Target: Proteinase inhibitor I36 SMPI, from Streptomyces (the sequence may be one domain of it).

Target sequence: MSIFRKVMTRVVAVTASAAAVTAALPAPASADVIAVFRAGDGTLTTCSDATLCVYEHTSFQGEMFGIVGNGDIPKFYAPSQNENLNDKASSVVSNSSLSYCFFDGTNYTGAKFLVGFNKLYPNLNSAGFGDKLSSWKVGAC

Starting binder sequence: MKRLEVDGIEVELEEIDGEYIFFIVQNGKKYEVHIYAKNASDEQIKRAIRLARKIIKKETDGSPIVKIYIFN

A model of the two together, with the target as the first chain:
């Protein structure tokens, strides 16, 4: 048994250790989205239990829609019309480690706006995307 | 009337047209929970119940009404 076989065995063990790290992958993103409806108070506290939040008014005020976990929204629904933020969103809080592509139209159509991971957008009007959001997807535009 | 077991606790929900309603008492305050869950599975509704419990445990001066929507 040569020294050469011992060296190859150590290289295989290192490769197996790297494979064990990949086996600890997080659970896949949910296929469903759970949303919560709150009133924004200008603080980040209203989004503390959510992953991504949008607010009717600038500076995290007005009606708020937040999702728990990461997920796509092809169309906004709400319990009442004043809680539906379709074409109303003016500020964003992202607590997500993922980026999002915001769309002006439903079903991922129209103009796009990239929401960076873990970022605050106190005024979407500054980016020309105020009152436009109608759908979003996880990931880059 | 719908019954689900969530984390060892049976929850009884009134079901009206894809809306589920139940109550949680926390610190002497009664919270009314609305889950809008048309076409949702029992597992999705259970996740919404867990979220409602988490929100209510943190509430000190908030609204006594919690609204959760499940998108499919």
């Amino acid at each position: 048994m040569s020294i050469f076989r011992k060296v190859m065995t150590r290289v295989v063990a290192v490769t197996a250790s790297a494979a064990a790290v990949t086996a600890a992958l997080p659970a896949p993103a949910s296929a469903d989205v759970i949303a919560v409806f709150r009133a924004g108070d200008g603080t980040l506290t209203t989004c503390s239990d959510a992953t991504l939040c949008v607010y009717e008014h600038t500076s995290f005020q007005g009606e708020m829609f937040g999702i728990v976990g990461n997920g796509d929204i092809p169309k906004f629904y709400a319990p009442s019309q004043n809680e539906n933020l379709n074409d109303k969103a003016s500020s964003v809080v992202s607590n997500s480690s993922l980026s999002y592509c915001f769309f002006d139209g439903t079903n991922y159509t129209g103009a796009k706006f990239l929401v960076g991971f873990n970022k605050l957008y106190p005024n979407l009007n500054s980016a020309g995307f105020g009152d436009k959001l109608s759908s979003w997807k996880v990931g880059a535009c | 009337m719908k019954r689900l077991e969530v984390d060892g606790i049976e929850v009884e929900l009134e079901e009206i047209d894809g809306e589920y309603i139940f109550f949680i008492v926390q610190n002497g305050k009664k919270y009314e929970v609305h889950i809008y869950a048309k076409n949702a599975s029992d597992e999705q509704i259970k996740r919404a119940i867990r979220l409602a419990r988490k929100i209510i445990k943190k509430e000190t001066d908030g609204s006594p009404i919690v609204k959760i929507y499940i998108f499919n």

No laboratory measurements were used here: the structures and all effects on binding are computational predictions.

## Mutant 1: E59A + I68L

This mutant changes E59, in a loop of the binder, to alanine and I68, on strand 5, to leucine. Computed binding goes up, and the mutant becomes the working design. E59 formed a salt bridge with the target's R38, and A59 has no lasting contact. I68 only grazed the target's I34 and A35, whereas L68 packs against I34 and V36. Leucine's different shape may fill this nonpolar patch better, but the two mutations came together, so neither can be credited alone.

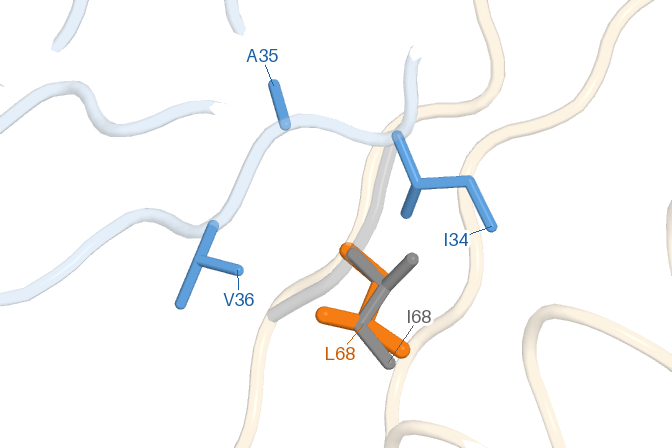
The I68L mutation beside the target's I34, A35 and V36, with the old side chain in gray, the new one in orange and the target's residues in blue. These views use one predicted model apiece and draw its polar contacts as dashes; some don't hold up in repeat predictions, and the text doesn't count them.

## Mutant 2: R47E + Y69F

Here R47, on helix 1, becomes glutamate, and Y69, on strand 5, becomes phenylalanine. Computed binding drops sharply, and the working design stays as it was. R47 forms a salt bridge with the target's D32 and packs on D32 and I34. Y69 pairs backbone to backbone with A35 and packs on F37 and Y77. The mutant's predicted pose is too uncertain to read new contacts from. A likely factor is charge: glutamate would put a negative group near the negative D32.

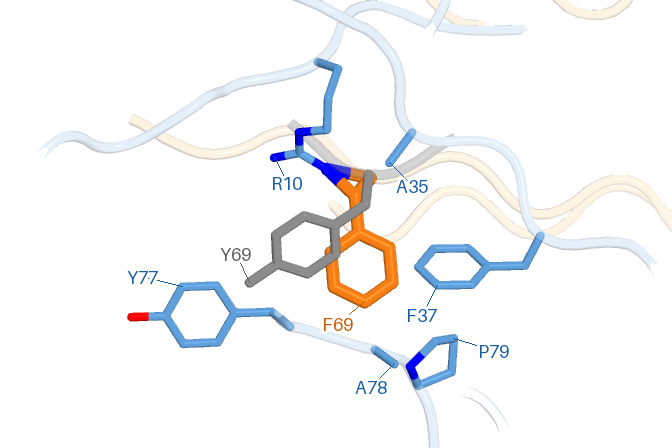
The Y69F mutation near the target's A35, F37, Y77 and P79.

## Mutant 3: R47E + K54R

R47E returns, now with K54R, which swaps one positive side chain for another on the same helix. Computed binding goes down, and the mutant is set aside. The salt bridge from position 47 to the target's D32 is gone, and E47 only grazes I34. R54 lightly touches D49, where K54 had no steady contact. The pose also shifts: K58 gains a salt bridge with D49, while D61 loses one with R38. Like charges at E47 and D32 plausibly contribute to the loss.

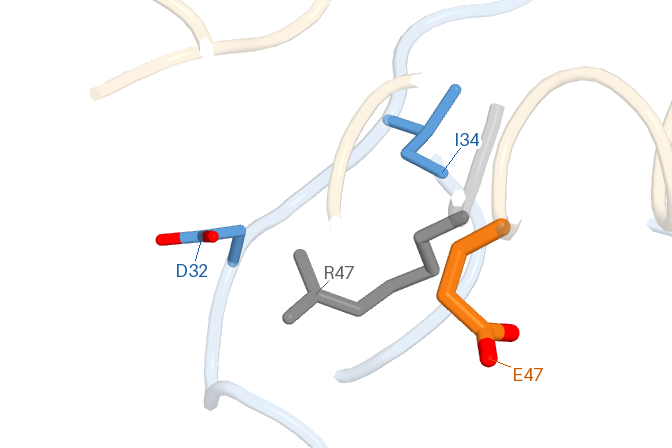
The R47E mutation facing the target's D32 and I34.

## Mutant 4: F23M + T60L

F23 sits on strand 3 and T60 in a loop; they become methionine and leucine. Computed binding stays about level, so the working design is kept. Neither F23 nor M23 has a steady contact with the target. T60 packs on the target's T45 and hydrogen-bonds to D49, while L60 only brushes T45 and S48. Losing that polar contact carries no visible net cost in this pair, which may mean that it adds little.

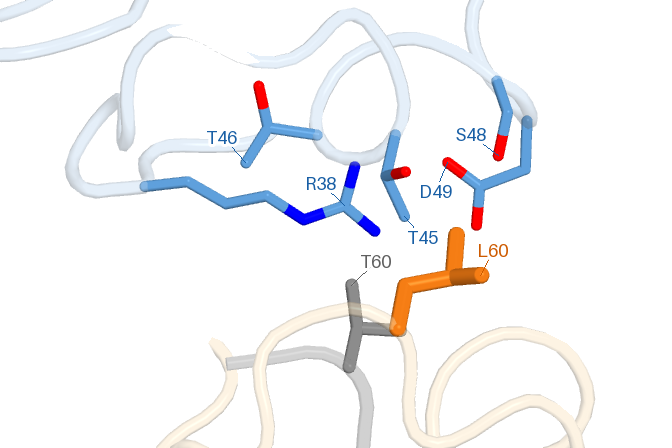
The T60L mutation near the target's T45, S48 and D49.

## Mutant 5: Y36L + D61W

Y36, on strand 4, becomes leucine, and D61, in a loop, becomes tryptophan. Computed binding falls a long way, and the working design does not change. L36 still packs on the target's P79, as Y36 did. D61 made a salt bridge with R38; W61 packs on R38 and V36 instead. As the pose shifts, K58 gains contacts with D49, but R47 no longer packs on D32. Replacing a charge pair with a bulky, neutral ring may be part of the problem, though the pair leaves this unproven.

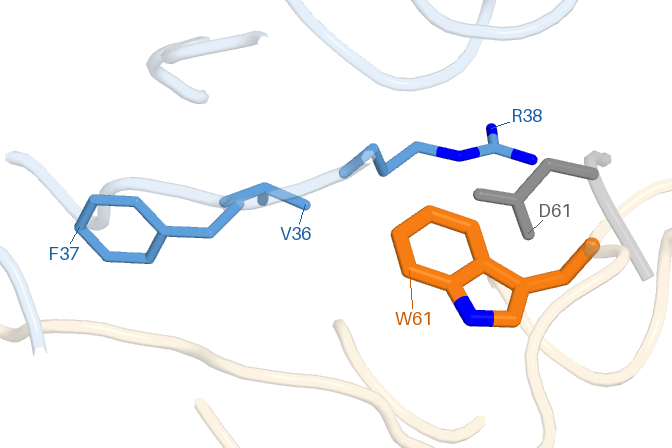
The D61W mutation beside the target's V36, F37 and R38.

## Mutant 6: Q26N + L68M

This mutant combines Q26N, on strand 3, with L68M, on strand 5. Computed binding goes down, so L68 remains in the working design. Position 26 has no steady target contact before or after. L68 packs on the target's I34 and V36, while M68 keeps only I34. Elsewhere, T60 loses its contacts with T45 and D49, and K58 gains a salt bridge with D49. The poorer nonpolar packing at position 68 is a reasonable suspect, not an isolated cause.

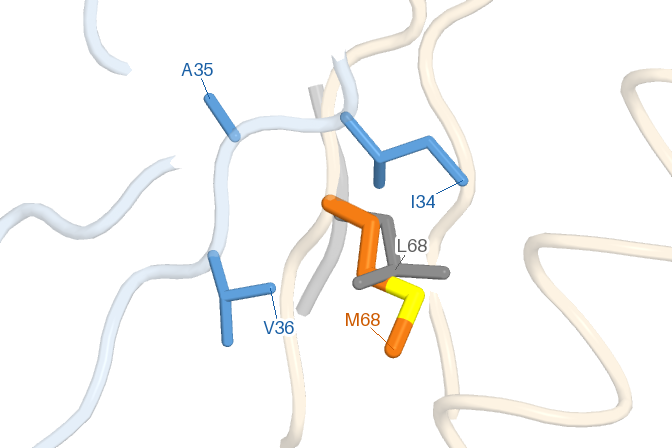
The L68M mutation against the target's I34, A35 and V36.

## Mutant 7: L51K + F71I

L51, on helix 1, becomes lysine, and F71, in the loop after strand 5, becomes isoleucine. Computed binding is much lower, and the mutant is dropped. L51 packs on the target's I34 and V68. F71 pairs through its backbone with V33 and packs on V33, A35, F65, I73 and Y77. No reliable pose emerges for the mutant, so its contacts cannot be compared. Placing lysine's charge against two nonpolar residues is a plausible source of trouble.

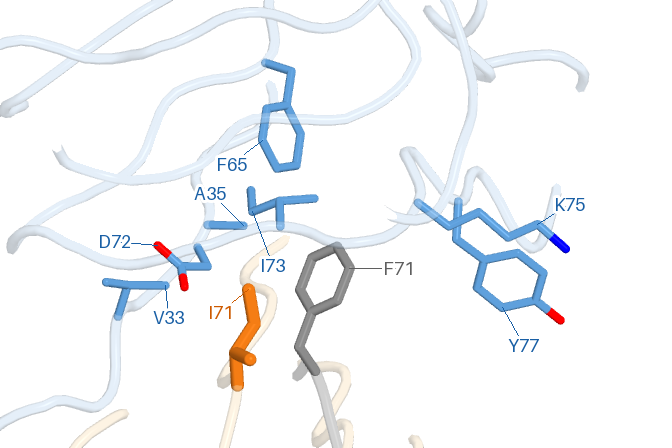
The F71I mutation among the target's V33, A35, F65, I73 and Y77.

## Mutant 8: A48L + F71L

A48, on helix 1, and F71 both become leucine. Computed binding goes up, and this mutant is the new working design. A48 only grazed the target's I34, while L48 packs on it. L71 keeps the backbone pairing with V33 and the packing on V33 and A35, but gives up F71's contacts with F65, I73 and Y77. The shifted pose also brings K54, I55 and K58 onto D49. A larger nonpolar side chain at 48 suits I34, though the gain belongs to the pair.

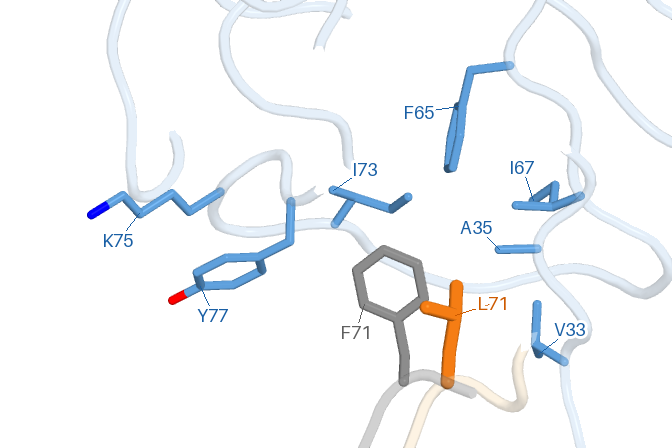
The F71L mutation near the target's V33, A35, F65, I73 and Y77.

## Mutant 9: R47K + L48A

R47 becomes lysine, and L48 returns to alanine. Computed binding falls steeply, and the working design is retained. K47 keeps the salt bridge with the target's D32, as its positive charge allows. A48 goes back to grazing I34, and the binder's I70 loses its packing on D32. Less nonpolar contact at position 48 may hurt, but these modest changes do not fully explain so large a drop.

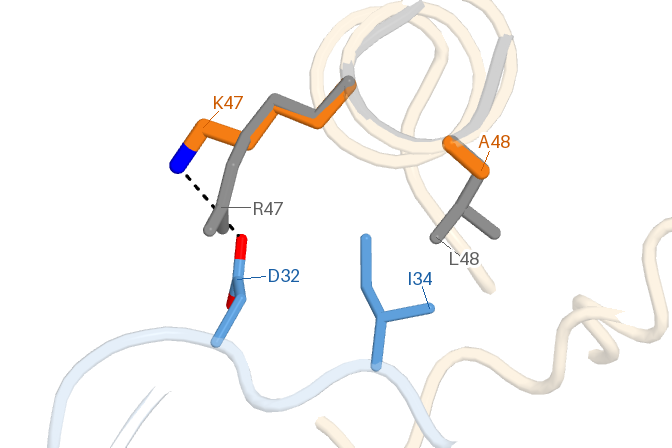
The R47K and L48A mutations beside the target's D32 and I34.

## Mutant 10: Y69L

This single mutation replaces Y69, on strand 5, with leucine. Computed binding goes up, and L69 enters the working design. Y69 packed on the target's A35 and F37, and its side chain hydrogen-bonded to the backbone of Y77. L69 gives up that hydrogen bond but packs on F37 and Y77. The backbone pairing with A35 remains. A smaller, wholly nonpolar side chain seems to suit this spot better than tyrosine, and here the change stands alone.

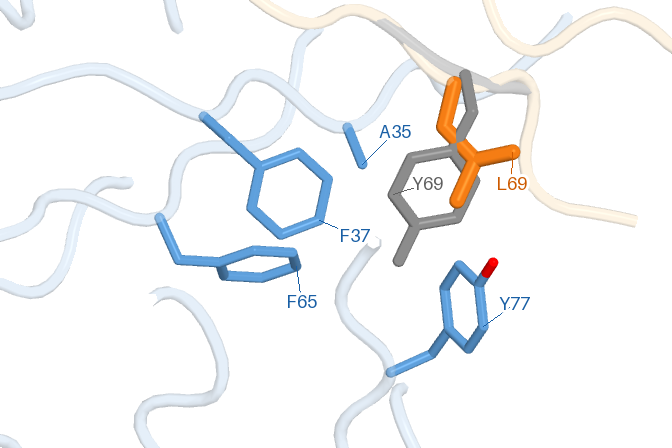
The Y69L mutation near the target's A35, F37, F65 and Y77.

## Mutant 11: I65E + L71P

I65, on strand 5, becomes glutamate, and L71 becomes proline. Computed binding plunges, leaving the working design in place. I65 only grazes the target's F37 and R38, but L71 pairs through its backbone with V33 and packs on V33 and A35. The mutant's pose is not reliable enough to show what replaces these contacts. Proline lacks a backbone N–H and is a poor fit for strand-like pairing, which may matter at position 71.

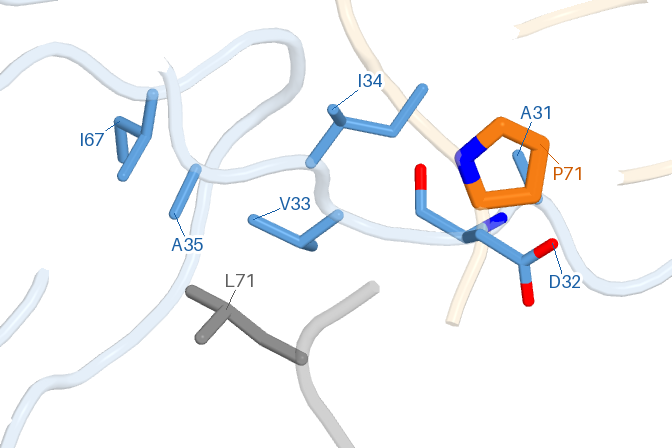
The L71P mutation near the target's V33, I34 and A35.

## Mutant 12: K54R

K54R is now tried alone. Computed binding hardly changes, and K54 stays. K54 packs on the target's D49, while R54 only touches it lightly. Both side chains are positive, so either may suit the acidic D49. The result also makes R47E the likelier source of the loss in mutant 3, although the working design has changed since then.

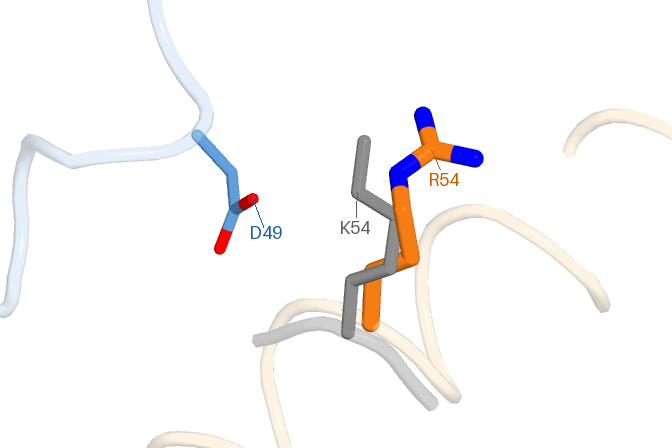
The K54R mutation facing the target's D49.

## Mutant 13: L69A

L69 is cut back to alanine. Computed binding is about the same, and the working design keeps L69. A69 loses the packing on the target's F37 and Y77 but retains the backbone pairing with A35. So leucine's extra contacts seem to add little, and the benefit of Y69L may come more from removing tyrosine than from leucine's own grip.

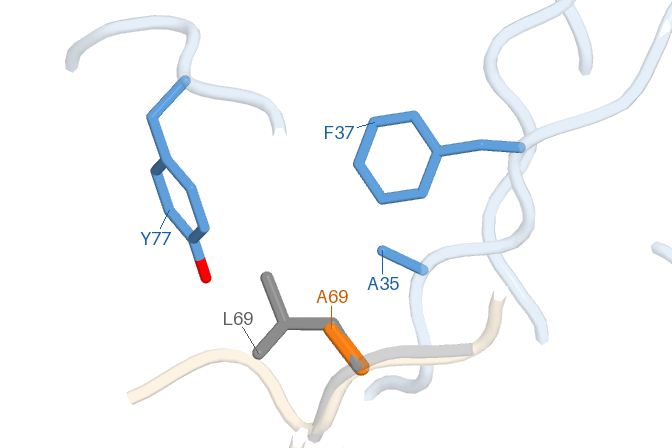
The L69A mutation beside the target's A35, F37 and Y77.

## Mutant 14: L69Y + L71F

Both positions return to their original aromatic residues. Computed binding goes down sharply, and both leucines stay. Y69 keeps the backbone pairing with the target's A35 but packs only on Y77, losing F37. F71 keeps its pairing with V33 and even adds packing on F65 and I73. More contact does not bring better predicted binding here; two bulky rings close together may fit less well than two leucines.

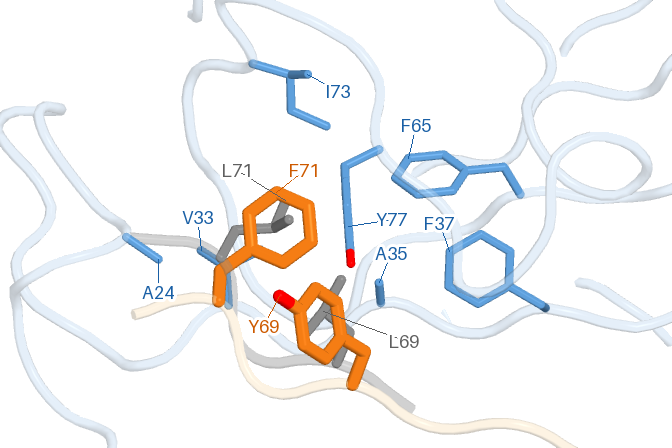
The L69Y and L71F mutations among the target's V33, A35, F37, F65, I73 and Y77.

## Mutant 15: L51W + A59D

L51 becomes tryptophan, and A59 becomes aspartate. Computed binding is far lower, so the working design stands. W51 still packs on the target's I34 and V68 and adds D49. D59 has no steady contact, where A59 grazed R38. In the shifted pose, I55 loses its packing on D49. Tryptophan's bulk may disturb the helix's fit, but the contacts alone do not account for the size of the fall.

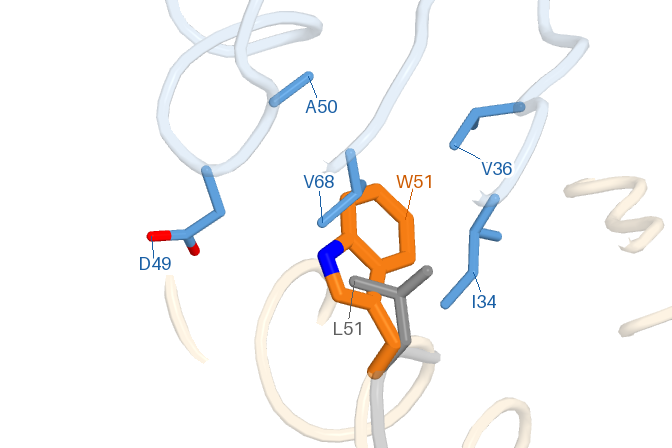
The L51W mutation near the target's I34, D49 and V68.

## Mutant 16: Q44N + S63I

Q44, on helix 1, becomes asparagine, and S63, in a loop, becomes isoleucine. Computed binding drops heavily, and the mutant is not carried forward. Q44 hydrogen-bonds to the target's D32; the shorter N44 has no steady contact. S63 packs on A39, while I63 packs on R38 and D49. I55 and I70 also lose contacts, with D49 and D32 respectively. A nonpolar side chain against two charged residues is a doubtful match, but the mutations are not separated.

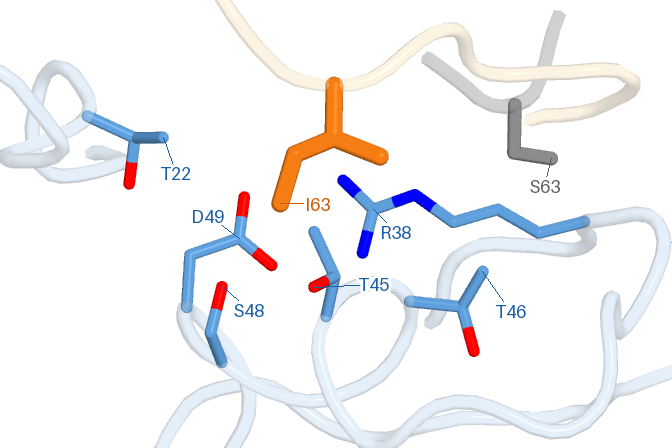
The S63I mutation near the target's R38, T45, S48 and D49.

## Mutant 17: K67I + L71F

K67, on strand 5, becomes isoleucine, and L71 becomes phenylalanine. Computed binding collapses, and the working design is unchanged. K67 pairs through its backbone with the target's F37, packs on F37, P79 and E83, and forms a salt bridge with E83. In a quite different pose, I67 only grazes A35, and F71 only grazes S30 and D32. Isoleucine cannot replace lysine's charge opposite E83, a likely part of the loss.

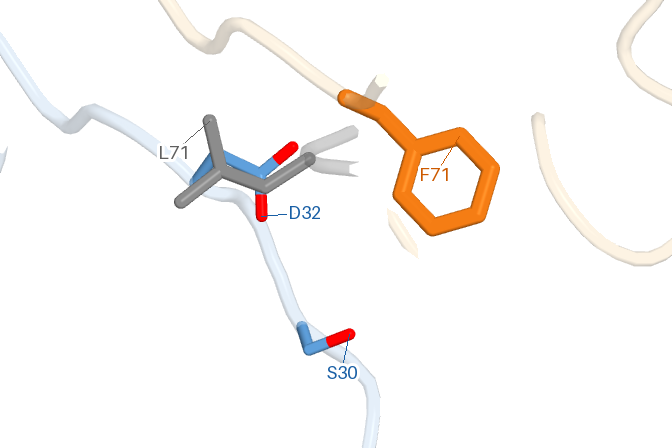
The L71F mutation near the target's S30 and D32.

## The final design

The best design overall is mutant 10, which carries E59A, I68L, A48L, F71L and Y69L. Its computed binding is far above the starting design's, and its predicted interface is confident.

Final binder sequence: MKRLEVDGIEVELEEIDGEYIFFIVQNGKKYEVHIYAKNASDEQIKRLIRLARKIIKKATDGSPIVKLLILN

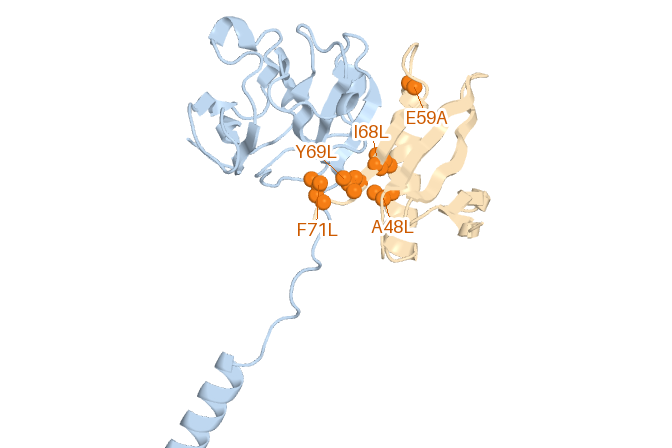
The whole final complex, with the target in pale blue, the binder in pale orange and the side chains that differ from the start as orange spheres.

## What this target wants from a binder

The predictions favor a binder strand whose backbone pairs with the target's V33, A35 and F37, through positions 71, 69 and 67. At 71, leucine is in the best design, while phenylalanine, isoleucine and proline appear only in mutants that fall, always beside another mutation. At 69, leucine beats tyrosine in a direct test, and alanine does about as well as leucine. Lysine at 67 suits the acidic E83.

Around the target's I34, V36 and V68, nonpolar side chains look best: leucine at 48, 51 and 68. Alanine at 48, lysine or tryptophan at 51 and methionine at 68 all accompany losses, though never alone.

The target's acidic D32 and D49 call for polar or positive partners. Arginine at 47 and glutamine at 44 serve D32, and glutamate at 47 is best avoided. Lysine at 54 and 58 serves D49, with arginine equally acceptable at 54.

More contact is not always better: added bulk at 51, 61, 63 or 71 comes with lower predicted binding, though always in mutants with a second mutation.